# A nanobody on the strands of NapD

The surface of NapD that this nanobody covered was mainly a set of β-strands, bordered by a helix and a short loop. It mixed small hydrophobic side chains with polar and charged ones. The target was the chaperone from Endozoicomonas montiporae, possibly only one domain of it.

Target sequence: MKHSTIDPVNDKAFTIAGLVVHTLPGCSASVADTLNGFAGVEVHQADPTGKLVVTVEEQAGEKTMIDTISRINQTQGVMSAALVYSHQGTED

Starting nanobody: QVQLQESGGGLVQPGGSLRLSCAASGRTSGIRSMSWFRQAPGKEREFVATALVKYDFTFYADSVQGRFTVSRDNAKNTVYLQMNSLKPEDTAVYYCAIYKAVSDYSLEDYWGQGTQVTVSS

Backbone model:
């Protein structure tokens, strides 16, 4: 359901992407620590099989989403990062 | 530190449905995700589904996409797995897992004892 818009000037819009990241064997903890240090990035799950569940958030007026996903893909120990969800919303 | 209690497993015919539950108790602050894994005899444990706590995001293994639904009740720290259109290949012990932030950038996982799901005619 769309939010009510009593405030017509709203620069709090954001984009959120959900990623599944797979790491090389033995790298999941170090990759998780690295990714948690990236602006807008939060690791939510880091299982023993090398699977990470990660979110990337981009605020209104920023165009950092693609660059941030690229940084994740290029991070040492990352085998792949697959986008599994995206959403653009406004903060309530 | 965190205790997980699973329920809802059992024997069901192909095409049937089951609903698994997992309640988390104890030191539950900082939970970031609640997940289901499964392990069939002679196979390695595999991912089934996860629900994130901060966002309304769910993720599924390809083999269960469209048949299984994971959901949460935040007030009860409980995750559910609704399993529809069950197949013999879904036969496994199903494990609940949570991932919890315990320090700066550190996650710990906690696991239930498992509940048996058997799909056979």
């Amino acid at each position: 359901m769309k939010h009510s818009t009593i405030d017509p000037v709203n620069d709090k819009a954001f984009t959120i992407a959900g990623l599944v990241v797979h790491t090389l064997p033995g790298c999941s903890a170090s990759v998780a620590d690295t990714l948690n240090g990236f602006a807008g990035v939060e690791v939510h799950q880091a299982d023993p099989t090398g699977k990470l569940v990660v979110t990337v958030e981009e605020q209104a007026g920023e165009k950092t989403m693609i660059d941030t996903i690229s940084r994740i893909n290029q991070t040492q120990g990352v085998m792949s990062a697959a986008l599994v969800y995206s959403h653009q919303g406004t903060e309530d | 530190q965190v205790q997980l209690q699973e329920s809802g497993g059992g024997l069901v015919q192909p095409g049937g449905s089951l609903r698994l539950s997992c309640a988390a108790s104890g030191r539950t602050s900082g939970i970031r995700s609640m997940s289901w894994f499964r392990q069939a005899p002679g196979k390695e444990r595999e991912f089934v589904a996860t629900a994130l706590v901060k966002y309304d995001f769910t993720f599924y293994a390809d083999s269960v996409q469209g048949r299984f639904t994971v959901s949460r009740d935040n007030a009860k720290n409980t995750v559910y797995l609704q399993m529809n259109s069950l197949k013999p290949e879904d036969t496994a012990v199903y494990y609940c897992a949570i991932y919890k932030a315990v320090s700066d950038y550190s996650l710990e996982d906690y696991w239930g004892q498992g509940t048996q799901v058997t799909v056979s005619s």

Target and binder were modeled together, so every structure and outcome here is a prediction, not a measurement. Residues are numbered sequentially along each chain, without an antibody scheme. Each step mutated the binder and was compared with the incumbent, the best design up to that point.

## The helix and the polar strand

The first step changed D to T at position 104, in CDR3, where the aspartate had no steady contact with the target. Predicted binding was about the same, and the starting design stayed. The threonine only grazed the target's N36, probably too peripheral a contact to matter.

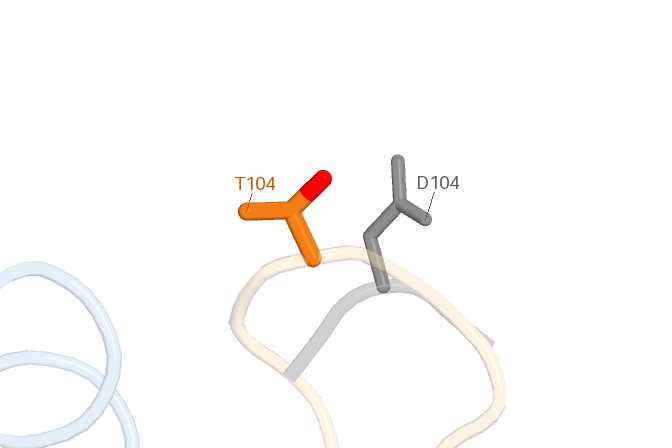
D to T at position 104, with no target residue near enough to draw; close-ups show old side chains in gray, new ones in orange and target residues in blue. The close-ups each come from a single predicted structure, whose polar contacts are dashed; some don't hold up in repeat predictions, and the text doesn't count them.

Next came R to L at position 32, L to Y at 52 and D to N at 109. The arginine in CDR1 had lain against the target's E42 and H44, forming a salt bridge with E42 and a hydrogen bond to the V43 backbone. The CDR2 leucine had touched target H44, and the CDR3 aspartate had brushed target P48. Computed binding went down sharply, and no reliable pose emerged. Leucine cannot supply arginine's polar bonds, and tyrosine may have crowded position 52, but the effects could not be separated.

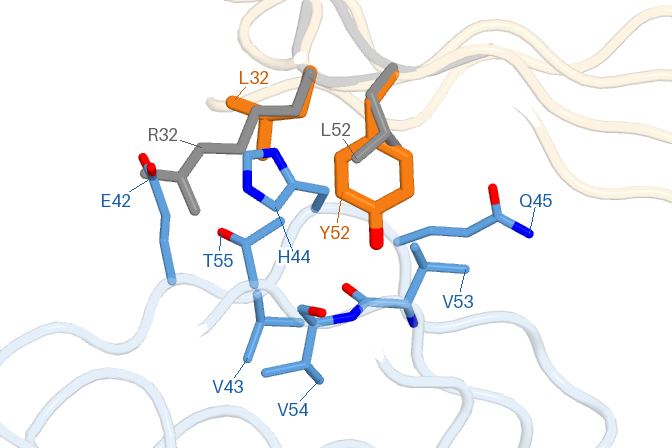
R to L at 32 and L to Y at 52, beside target residues E42, V43, H44 and V53.

## CDR2 across the sheet

Two mutations followed, Y to L at position 55 and F to M at 57. The tyrosine had covered the target's I16, H44 and T55 and hydrogen-bonded to its E57, while the phenylalanine had rested on target I16, G18, T55 and Y85. The pair ranked far worse and could not be placed with confidence. Removing both rings may have left too little flat surface against the sheet.

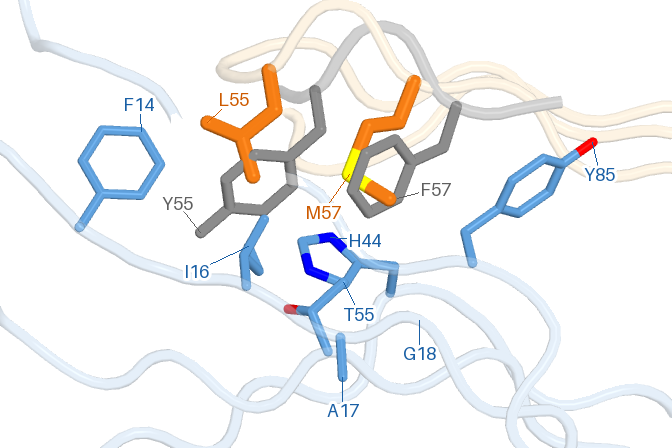
Y to L at 55 and F to M at 57, with target I16, G18, H44, T55 and Y85.

A single mutation, L to S at position 52, replaced the leucine that leaned on target H44. Predicted binding was much weaker, with an uncertain pose. Serine, small and polar, probably could not provide the hydrophobic cover that leucine gave the histidine.

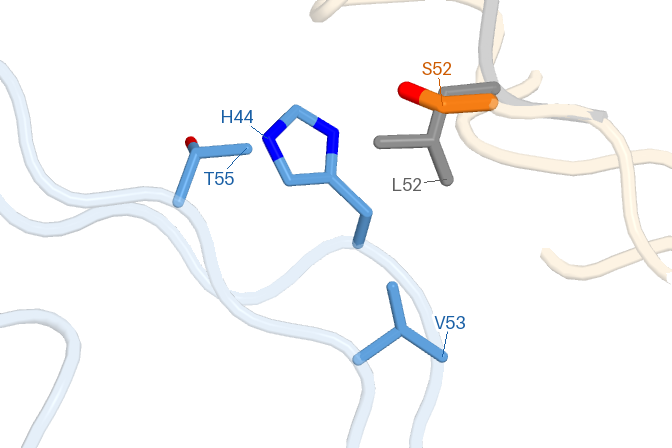
L to S at 52, near target H44, V53 and T55.

## The CDR3 contact and its neighbors

One step combined Y to L at position 55, Y to S at 99 and D to F at 109. Binder Y55 had sat on target I16, H44 and T55 and bonded to E57; binder Y99 had lain along target Q45, A46 and D47; binder D109 had scarcely reached target P48. The predicted effect was negative, and the model gave no dependable pose. Two lost rings were a plausible cause, though neither loss was tested alone.

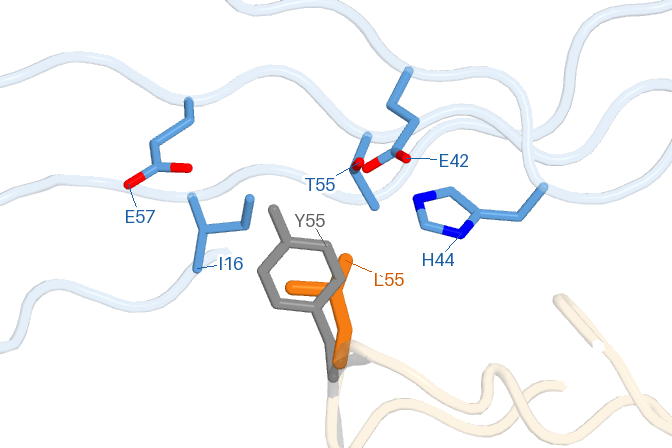
Y to L at 55, among target I16, E42, H44, T55 and E57.

Y to F at position 99 removed only the hydroxyl from the ring lying along target Q45, A46 and D47. This design ranked better and became the incumbent. Phenylalanine kept the same partners, so the contacts did not explain the gain. Perhaps the hydroxyl had been costly to bury without a hydrogen-bond partner.

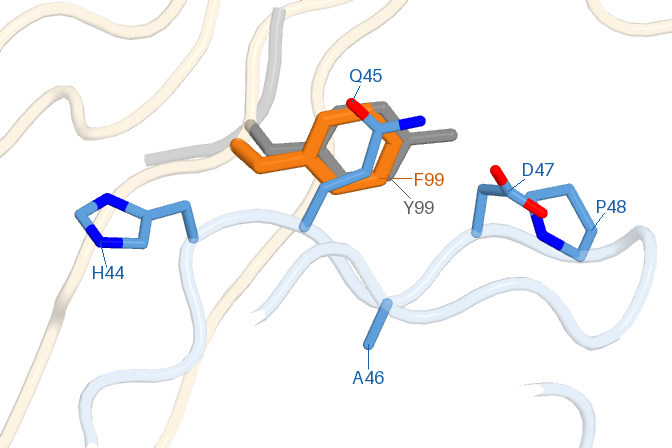
Y to F at 99, against target Q45, A46 and D47.

## The valine patch and the flanking loops

F to W at position 59 enlarged a CDR2 ring that had contacted the target's V53 and V84. Computed binding hardly moved, and the incumbent stood. Tryptophan kept target V53 and reached V20 and K51 but left V84, apparently an even exchange.

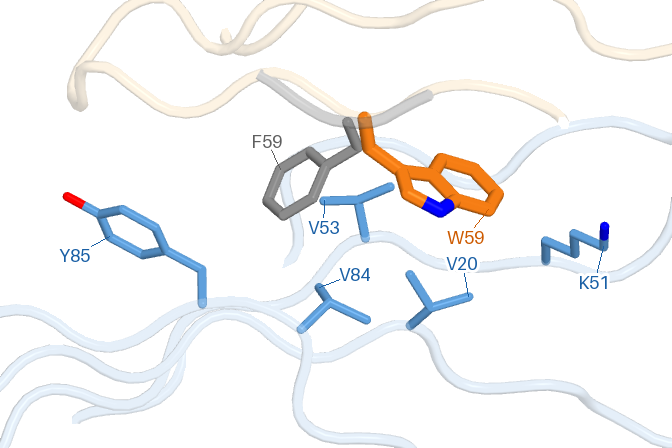
F to W at 59, with target V20, K51, V53 and V84.

The next step made F to R at position 57, F to Y at 99 and D to Y at 104. In the incumbent, the first ring touched target I16, T55 and Y85, the second touched Q45, A46 and D47, and the aspartate skimmed N36. The combination was predicted to destabilize the complex greatly, leaving the pose unresolved. Besides undoing the gain at 99, it put a charge on a largely nonpolar patch, which may have been costly.

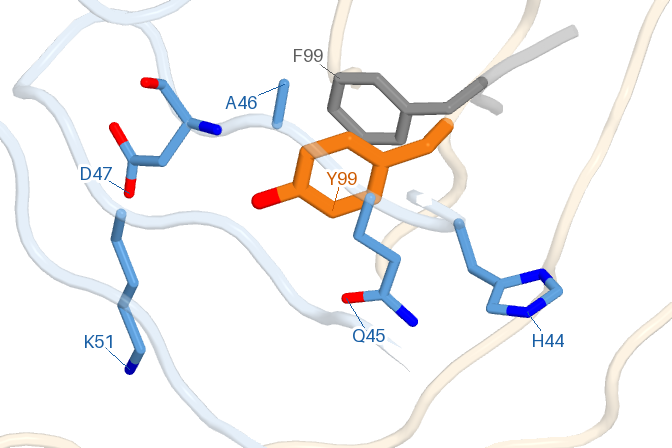
F to Y at 99, near target Q45, A46, D47 and K51.

Within CDR3, F to Y at position 99 was paired with L to G at 107. The ring had bordered target Q45, A46 and D47, and the leucine had fitted against target V43 and Q45. Computed binding fell steeply, with no trustworthy pose. Since the starting design had tolerated tyrosine at 99, suspicion fell on glycine, which removes a packing side chain and can loosen a loop.

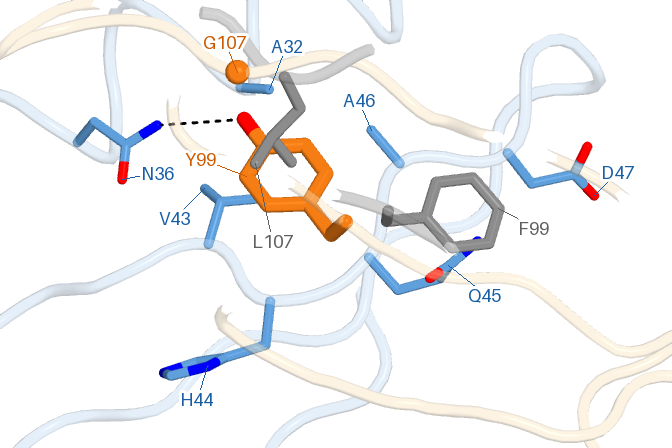
F to Y at 99 and L to G at 107, with target V43, Q45, A46 and D47.

Y to W at position 55 exchanged the ring that covered target I16, H44 and T55 and bonded to E57. The predicted effect was neutral, and the mutation was not kept. Tryptophan lay against target I16, T55 and E57 without the hydrogen bond, suggesting that a broad ring mattered more than the hydroxyl.

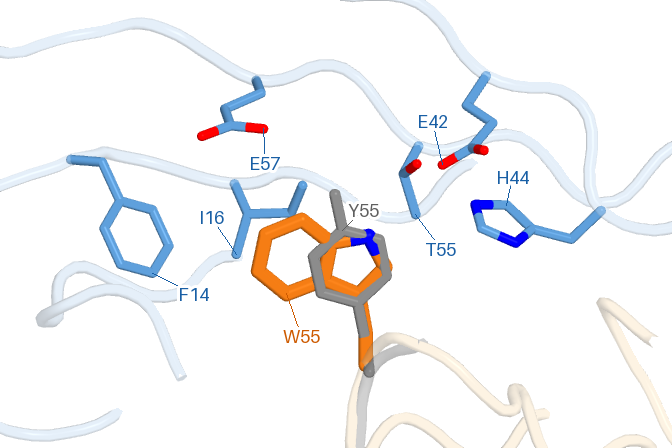
Y to W at 55, beside target F14, I16, T55 and E57.

## Around the target's H44 and the adjoining strands

S to Y at position 33 altered a CDR1 serine that hydrogen-bonded to the target's H44 backbone and to its Q45. The variant ranked much worse and had no well-defined pose. A large ring probably could not fit where serine approached the strand so closely.

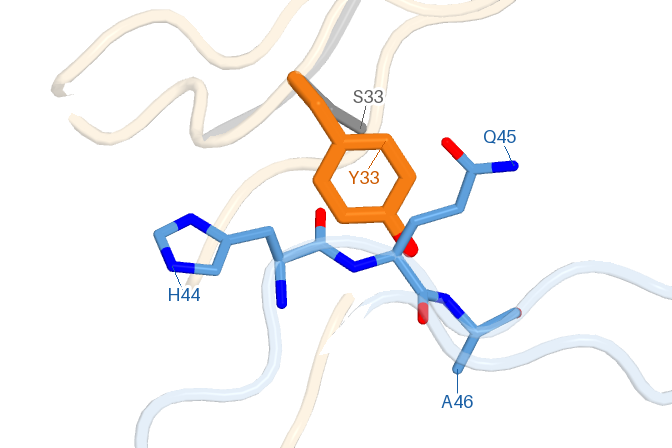
S to Y at 33, next to target H44, Q45 and A46.

L to V at position 52 came with F to I at 59. The leucine had touched target H44 and V53, and the phenylalanine target V53 and V84. Predicted binding was stronger, and both mutations entered the incumbent. Valine kept the H44 contact, while isoleucine added target V20 to V53 and V84. Compact, β-branched side chains suit strands and may have meshed better with these valines, though neither mutation could be credited alone.

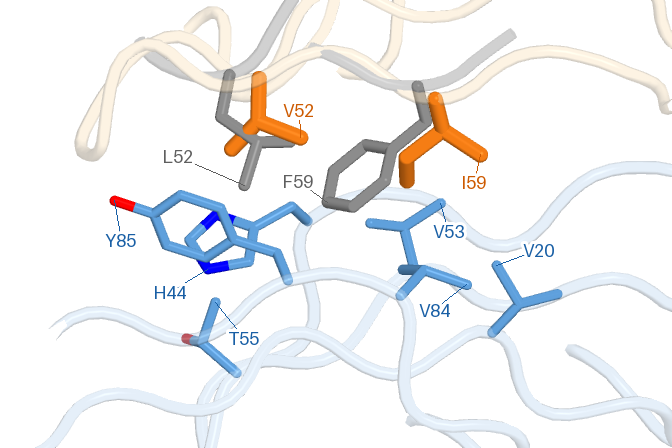
L to V at 52 and F to I at 59, with target V20, H44, V53 and V84.

Another step made Y to I at position 55 and F to Y at 99. The old rings had rested, respectively, on target I16, H44 and T55 and on target Q45, A46 and D47. Predicted binding was far weaker, and the placement was unreliable. Restoring the hydroxyl at 99 probably contributed, but isoleucine may also have been too small to span the site at 55.

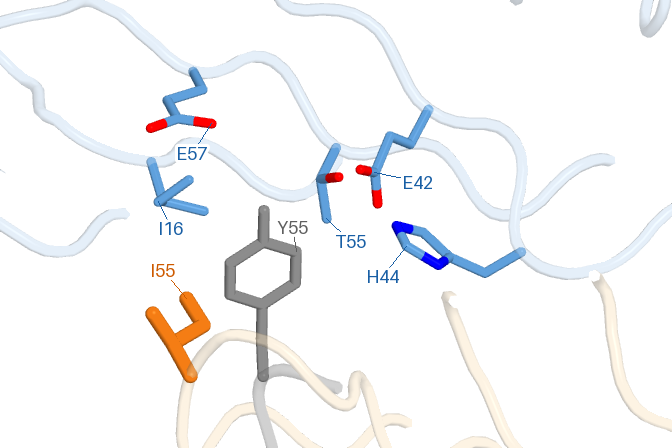
Y to I at 55, among target I16, H44, T55 and E57.

F to G at position 57 removed the ring then contacting target T55 and Y85. The predicted effect was strongly negative, with no settled pose. Nearby target G18 has no side chain, so the binder likely had to supply the bulk that filled this hollow.

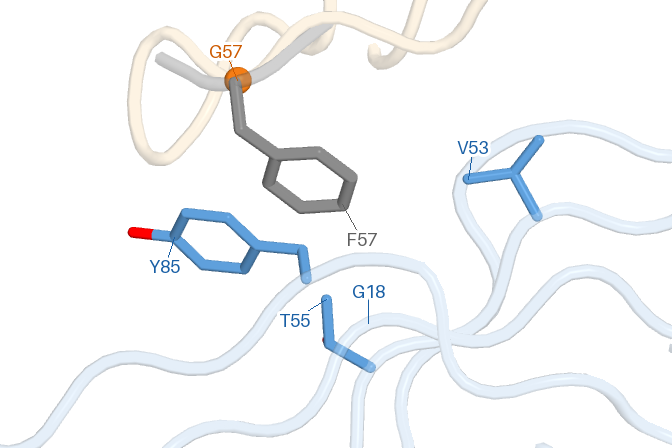
F to G at 57, near target G18, V53, T55 and Y85.

S to E at position 33 again replaced the serine bonded to the target's H44 backbone and Q45. Computed binding went down heavily, and the pose was in doubt. Like tyrosine, glutamate was probably too long, and it may also have buried a charge.

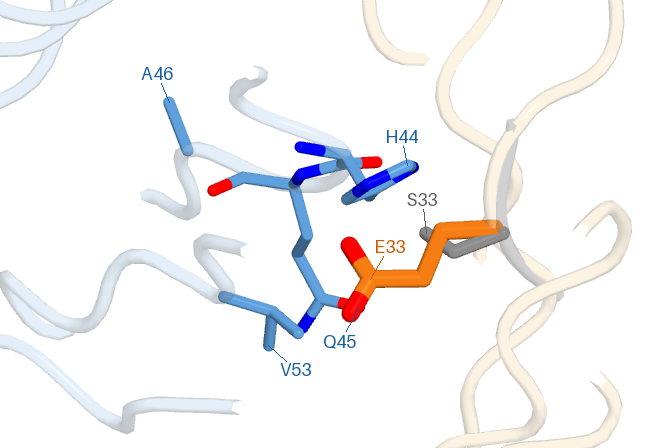
S to E at 33, beside target H44, Q45 and A46.

Y to W at position 55, F to M at 57 and D to T at 104 were then made together. The tyrosine had covered target I16, H44 and T55, the phenylalanine had met target T55 and Y85, and the aspartate had lacked a steady partner. The trio was predicted to stabilize the complex and became the incumbent. Tryptophan now lay against target F14, I16, Y85 and H87, methionine against G18, V53 and Y85, and threonine just reached N36. Elsewhere, binder R32 gained a hydrogen bond to target N36, and binder Y105 settled against target N36 and G37, while binder I59 lost target V84.

Flexible methionine may have let the larger ring shift toward the target's aromatic residues. No mutation could claim the gain alone: the tryptophan and threonine had each been neutral in earlier backgrounds, and the methionine had fared poorly beside leucine at 55.

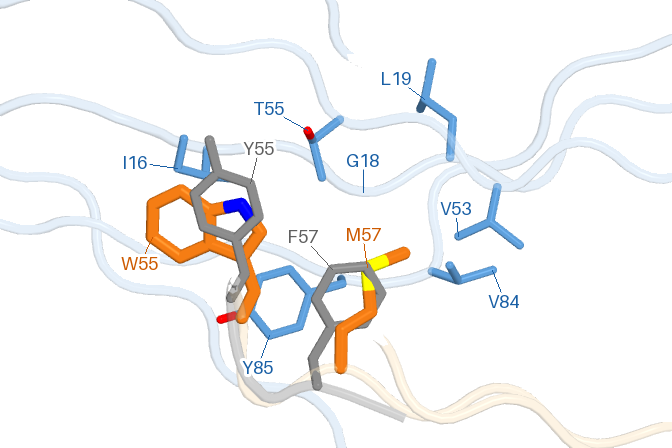
Y to W at 55 and F to M at 57, with target I16, G18, V53 and Y85.

## What the surface asked of a binder

That incumbent was the best design overall and ranked far better than the start, with a confidently modeled interface. It carried V52, W55, M57, I59, F99 and T104.

Final nanobody: QVQLQESGGGLVQPGGSLRLSCAASGRTSGIRSMSWFRQAPGKEREFVATAVVKWDMTIYADSVQGRFTVSRDNAKNTVYLQMNSLKPEDTAVYYCAIFKAVSTYSLEDYWGQGTQVTVSS

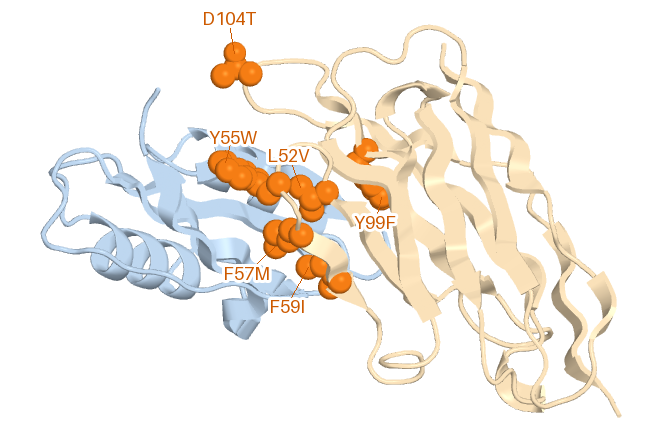
The whole final complex, with the target in pale blue, the binder in pale orange and the changed side chains as orange spheres.

On the sheet, the predictions favored hydrophobic cover from CDR2: valine or leucine at 52 against target H44, a broad aromatic at 55 over target I16, a substantial nonpolar side chain at 57 by target Y85, and isoleucine at 59 on the target's valines. The preferred combinations were V52 with I59, and W55 with M57.

Along the target's strand from E42 to D47, they favored a small serine at binder position 33 and phenylalanine over tyrosine at 99. Binder R32, paired with target E42, and binder L107, against target V43, also appeared worth keeping, although each was changed only alongside other mutations. Position 104 seemed peripheral.

The predictions disfavored large side chains at 33, serine at 52 and glycine at 57. Every design with an aliphatic residue at 55 also ranked worse, though always with other mutations present.